Our target is a polyketide cyclase from Microbacteriaceae: MTTNPRRAIGFTTELVAGAVALRSWTVALQTTPTEFYPRFGPLPAVVGVVDQPDTWDVVGYTRTLRLSDGSTVVETITHSEPGAFFAYDLSEFTGVLGRLVSGGRAEWTFTPAGPGGSDASGGPGGSSPHSESATTNIRWQYRFFPLPGRAFVVRAIVGLFWAPYMHRVLGSIVETIEARGSRPHD

We start from this 70-residue minibinder: MSRRELRLLEAIGALARAARNGEPFDPDSPEARAFMKVFDEIGYFEATGRTREEVEEIFRREFAEERAAA

Backbone model:
């Protein structure tokens, strides 16, 4: 485990989800990667997941993603703090990315957000008390660790492809969080 | 690996060599033109909403960073 990776190249994206932090955390962590990670330019789609435990939420758990270019990558959970944070390392790339990077890391941070989450103004008939307590800022940080001589190529791929890709994926995950959080009452 | 993906990586590699040699970014170089041709073929500008000028600006920044790291 690197404690302070030098030369890491990454991107961070954020969106607000209309759900409480624990729900947002749970749905984001338990997404089915084949439903959310389509192909984009040189970035392959996730087309399969193997060796995943029933729940994907315990430090040390691993899974292997199968990618549309025939390659694979292993994800290993390193942090799992319900409602607040999860992180995983990416390793054992078998495709082109394995010739560019030694690994990667994703970190997801969930922070209660919303214009009146702590608002105690006391106005009668507060118009949306549920929505005030039911929003979460989701910050998704991704880092790659380039091999010697590969930093320019990795920066180019991240800046041109990975960054807009991450934002779109996060948008789809937020839509799923909000759809499940708005299920009808009994 | 698709042929387009290989062409893209080869063009980026050539641009990386130019940057490492301290050359300024040249949008009319064979490498830059090859790169932009792949972007047209995959519909990159429509998919991202970026313009050609924005992509060129990203490369100018990347070239500057490579020179500073050298």
């Amino acid at each position: 485990m690197t404690t302070n990776p030098r030369r890491a190249i990454g991107f961070t994206t954020e969106l607000v989800a209309g759900a409480v932090a624990l729900r947002s955390w749970t749905v984001a962590l338990q997404t089915t990667p084949t439903e959310f990670y389509p192909r984009f330019g040189p970035l392959p789609a996730v087309v399969g997941v193997v060796d995943q435990p029933d729940t994907w939420d315990v430090v040390g758990y691993t899974r292997t993603l199968r990618l549309s270019d025939g390659s694979t990558v292993v994800e290993t959970i390193t942090h799992s703090e319900p409602g607040a944070f999860f992180a995983y390392d990416l390793s054992e790339f078998t495709g082109v990315l394995g010739r560019l990077v030694s690994g990667g890391r994703a970190e997801w941070t969930f922070t209660p957000a919303g214009p009146g989450g702590s608002d105690a103004s006391g106005g009668p008939g507060g118009s949306s008390p549920h929505s005030e307590s039911a929003t979460t800022n989701i910050r998704w940080q991704y880092r790659f660790f380039p091999l010697p001589g590969r930093a320019f190529v990795v920066r180019a791929i991240v800046g041109l492809f990975w960054a807009p890709y991450m934002h779109r994926v996060l948008g789809s995950i937020v839509e799923t969080i909000e759809a499940r959080g708005s299920r009808p009452h009994d | 690996m698709s042929r387009r993906e290989l062409r893209l990586l080869e063009a980026i590699g050539a641009l990386a060599r130019a940057a490492r040699n301290g050359e300024p970014f040249d949008p009319d170089s064979p490498e830059a033109r090859a790169f932009m041709k792949v972007f047209d073929e995959i519909g990159y500008f429509e998919a991202t909403g970026r313009t050609r000028e924005e992509v060129e600006e990203i490369f100018r920044r990347e070239f500057a960073e490579e020179r500073a790291a050298a």

All the structures are computed, and the effects on binding are estimates drawn from them, untested by experiment.

The first trial is I12V, in the binder's first helix, where the isoleucine rests against the target's F152, V153 and A156. As a result of this mutation, predicted affinity decreases sharply. Valine still reaches F152 and V153 but falls short of A156, and the binder's A19 comes away from F152. Only a methylene group has gone, which suggests that this hydrophobic patch needs the full reach of isoleucine. The starting design remains our baseline.

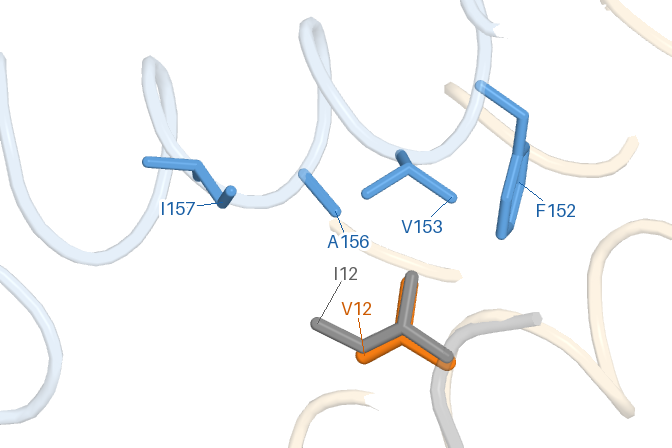
I12V is shown with the old side chain in gray, the new one in orange, and the target's F152, V153, A156 and I157 in blue. Throughout, dashed lines are the polar contacts of just the one model drawn; the text follows the consensus of the predictions, so the two can differ.

One turn along the helix, A16G removes a methyl group that touches the target's F152. The prediction classes this mutant as affinity-enhancing. Glycine only grazes F152, and contacts shift elsewhere: the binder's L9 finds target I157 and its M1 finds target P42, while its A19 and F59 leave F152 and its F35 leaves target L160. The benefit may come from the binder settling differently as a whole. A16G joins the baseline.

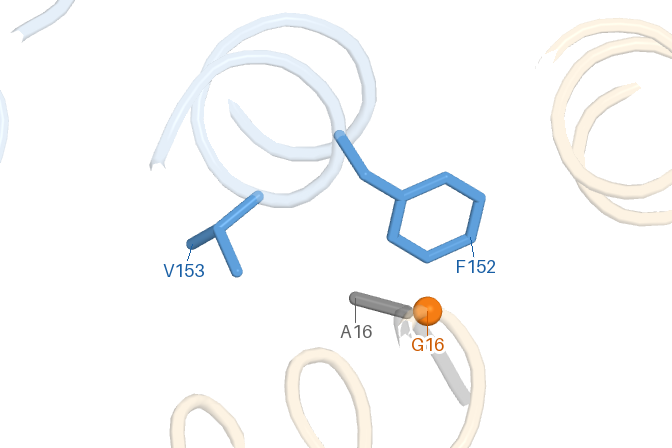
A16G is seen beside the target's F152 and V153.

Next comes E5Y. This first-helix glutamate forms a salt bridge with the target's R39 and lies against G41 and P42 in the same target loop. Should the binder carry tyrosine here, its affinity is expected to hold steady. The ring touches only P42, and the binder's M1 slips off that proline. Either the salt bridge contributes little or the aromatic contact makes up for it. We keep E5.

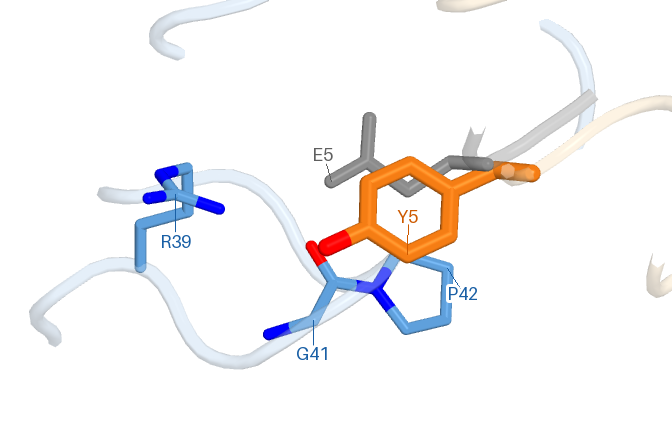
E5Y appears with the target's R39, G41 and P42.

Over in the binder's fourth helix, F59Y adds a hydroxyl to a ring that leans on the target's L160. The computed outcome is a loss of binding. Tyrosine makes no lasting contact with the target, and the binder's M1 again leaves P42. A plausible reading is that a polar group sits poorly in these hydrophobic surroundings, so F59 stays.

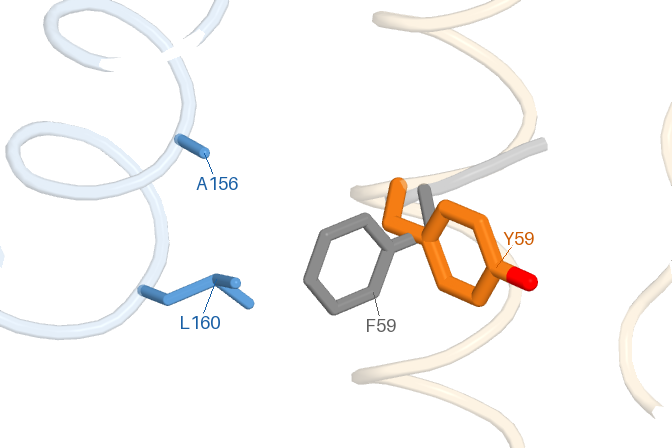
F59Y is drawn with the target's A156 and L160.

In the second helix, F39W replaces a phenylalanine that meets the target's L160 and F161. Following this mutation, the modeled complex is less stable. Tryptophan keeps both partners, and the binder's A19, F35 and Y44 gain contacts with target F152, L160 and G41, respectively. However, Y44 loses its hydrogen bond to the L160 backbone and its contact with target F40, while binder L8 parts from P42. The larger ring probably displaces useful neighbors, and we retain F39.

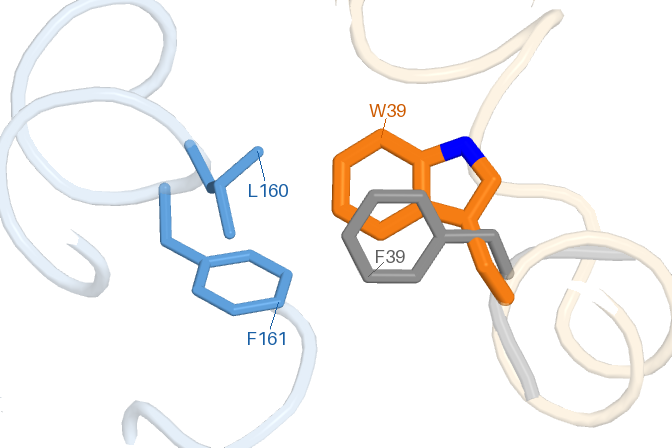
F39W is shown alongside the target's L160 and F161.

Now take G16M, which puts a long, flexible side chain where glycine just brushes the target's F152. Predicted affinity drops steeply as a result. Methionine does lie against F152, but the binder's L15 loses that ring, and its M1 loses P42. Methionine may be competing with L15 for the same surface, so a new contact need not be a net gain. The baseline keeps glycine.

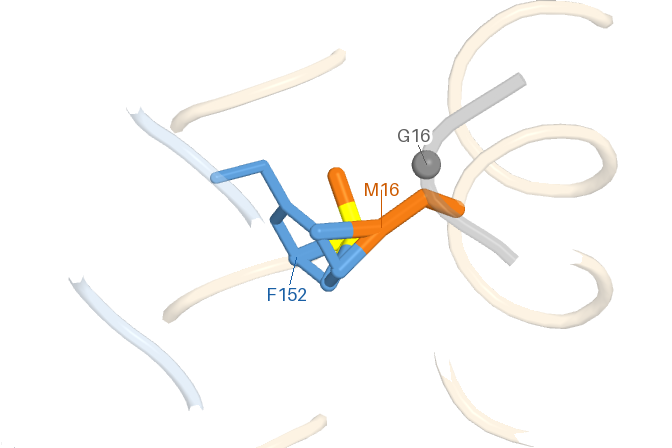
G16M is pictured with the target's F152.

E5D shortens the binder glutamate that pairs with the target's R39 and touches G41 and P42. This mutant is predicted to be affinity-neutral. Aspartate preserves the salt bridge and the P42 contact, though it misses G41, and the binder's M1 leaves P42. Taken with the tyrosine result, this suggests a fairly tolerant position. The baseline is unchanged.

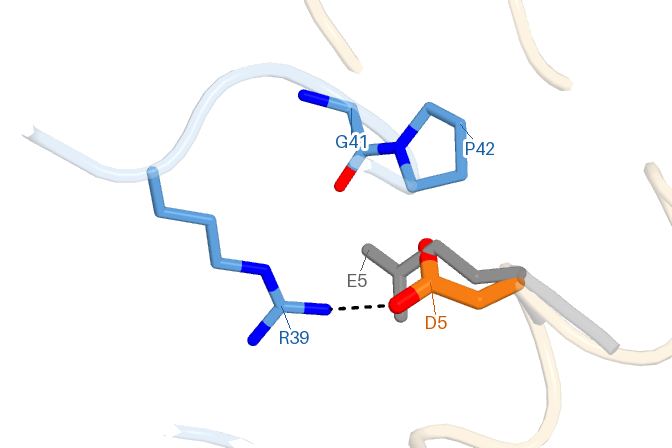
E5D is seen with the target's R39, G41 and P42.

With F63W, we enlarge a fourth-helix ring that makes only glancing contact with the target's F152. Should the binder carry this tryptophan, its affinity is expected to fall. The new ring hardly reaches F152 either, while the binder's F59 regains F152 and its M1 loses P42. These contacts do not explain the decline. We stay with F63.

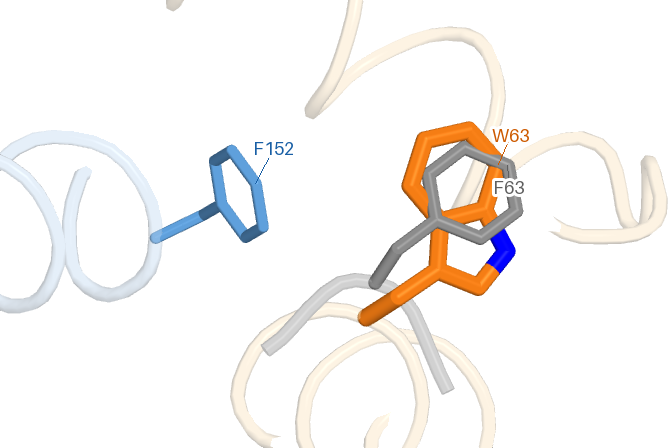
F63W appears with the target's F152.

On the same helix, I58F replaces an isoleucine whose only target partner is L160. The predicted outcome is a gain in binding. Phenylalanine spreads across the target's A156, G159 and L160. Alanine and glycine leave room on a helix surface, and a flat ring probably covers that space well. Elsewhere, binder A19 and F59 return to F152 and F35 returns to L160, although M1 loses P42 and binder R50 loses its hydrogen bond to the L160 backbone. Our baseline becomes A16G+I58F.

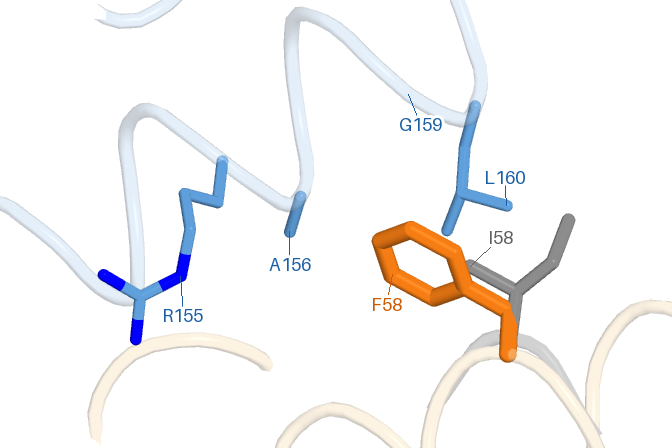
I58F is shown with the target's R155, A156, G159 and L160.

We now revisit F59Y on this baseline, where the binder's F59 touches both F152 and L160 of the target. Following the mutation, the complex is predicted to be less stable. Tyrosine holds L160 and trades F152 for A156, while the binder's A19 and F63 also lose F152. The hydroxyl seems unwelcome whether or not the ring reaches the target, so phenylalanine remains.

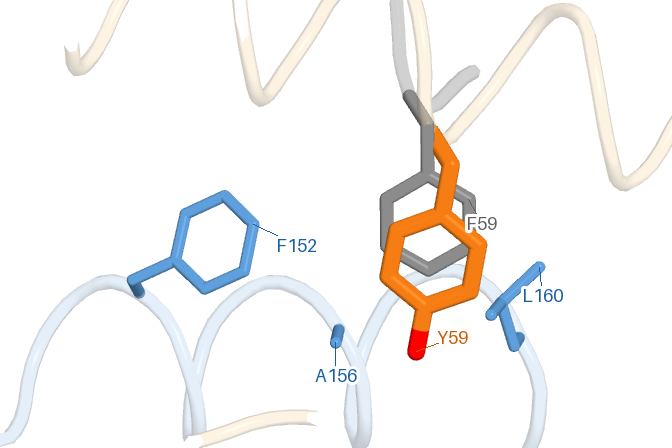
F59Y is drawn beside the target's F152, A156 and L160.

G16Y brings an aromatic ring to the binder glycine that skims the target's F152. With this mutation, computed affinity holds. Tyrosine settles against F152, and the binder's A19 loses that contact, but L15 keeps it. That may be what separates tyrosine from methionine, although the baselines also differ. Size alone evidently does not account for position 16, and we continue with glycine.

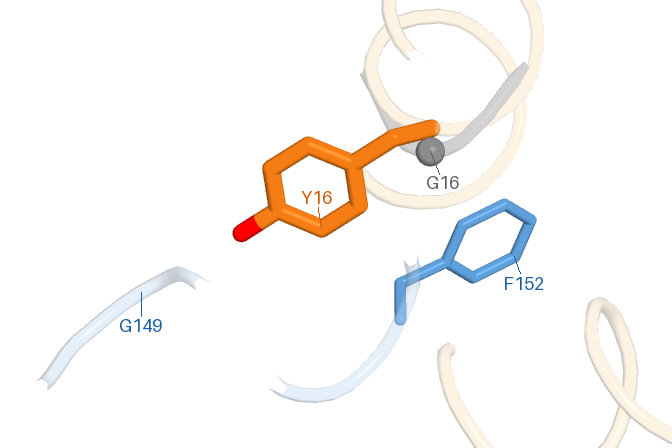
G16Y is seen next to the target's F152.

At the binder's N-terminus, M1V changes a loop residue that touches the target's V96. The prediction puts this mutant in the affinity-neutral class. Valine also reaches V96, so a shorter hydrophobic side chain appears to be enough. M1 stays in the baseline.

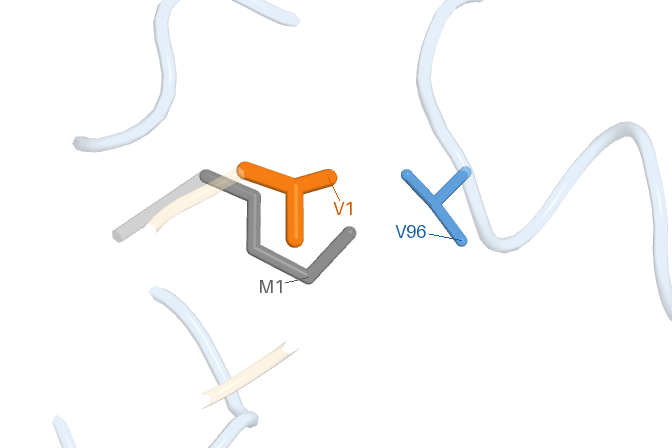
M1V is pictured with the target's V96.

Back in the fourth helix, E62D shortens a glutamate that lies against the target's F152 and R155 and forms a salt bridge with that arginine. Should the binder carry aspartate, its affinity is expected to stay about level. All those interactions survive, and the binder's F58 now touches R155 too. The arginine is probably flexible enough to meet either acid. We keep E62.

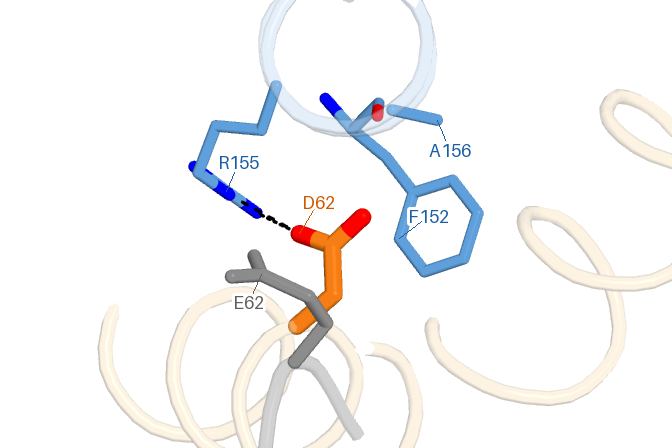
E62D appears alongside the target's F152, R155 and A156.

One turn further on, E66A removes another binder glutamate that contacts the target's F152 and pairs with the charge of R155. The modeled outcome is no real change in binding. Alanine has no consistent target contact, so this salt bridge looks dispensable, perhaps because the binder's E62 still engages R155. The mutation is not carried forward.

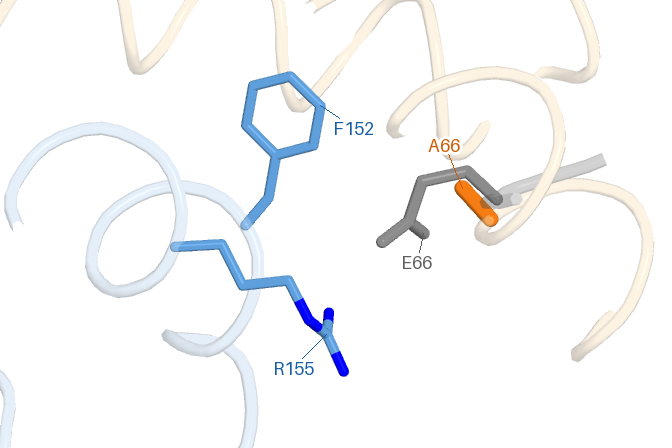
E66A is shown with the target's F152 and R155.

E66S puts a small polar residue in place of that same glutamate, with its F152 contact and its salt bridge to R155. Following this mutation, the computed complex is about equally stable. Serine only brushes those target residues, which supports the idea that position 66 contributes little. E66 is retained.

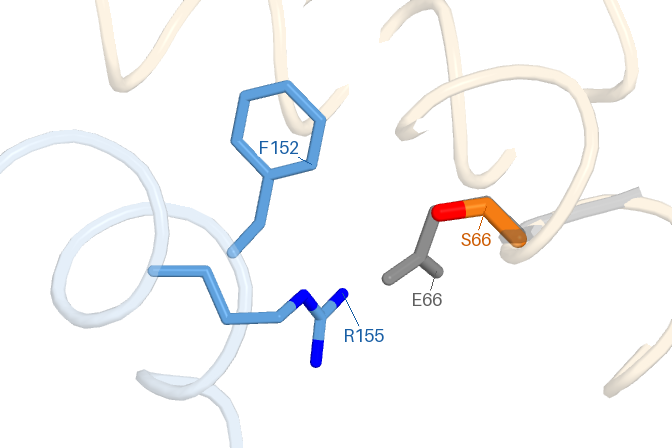
E66S is drawn with the target's F152 and R155.

The best design overall is therefore A16G+I58F, which has a confidently modeled interface and is predicted to bind better than the start: MSRRELRLLEAIGALGRAARNGEPFDPDSPEARAFMKVFDEIGYFEATGRTREEVEEFFRREFAEERAAA

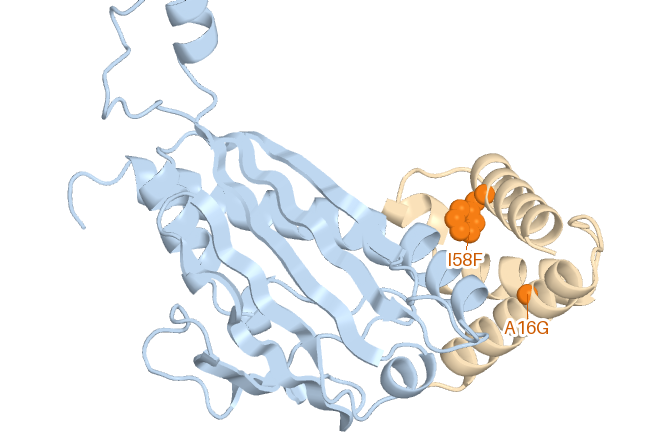
The final complex has the target in pale blue and the binder in pale orange, with orange spheres marking A16G and I58F.

So what does this target want from a binder? The predictions favor closely fitted hydrophobic coverage of the target's helical surface from F152 to F161. On the binder, that means isoleucine over valine at 12, phenylalanine at 58 to cover target A156, G159 and L160, and phenylalanines at 39, 59 and 63. Glycine is favored over alanine at 16, and tyrosine does about as well there in the F58 background. The binder's L8, L15, Y44 and R50 add packing or hydrogen bonds to the target's backbone, though no trial tests them directly.

The predictions are more permissive at the edges. Binder position 1 accepts valine, 5 accepts aspartate or tyrosine, 62 accepts either acid, and 66 can give up its charge, each tested separately. What they advise against is methionine at 16, a hydroxyl on the ring at 59, and tryptophan at 39 or 63. Extra bulk seems favored only where it covers open target surface and leaves the neighboring packing largely intact.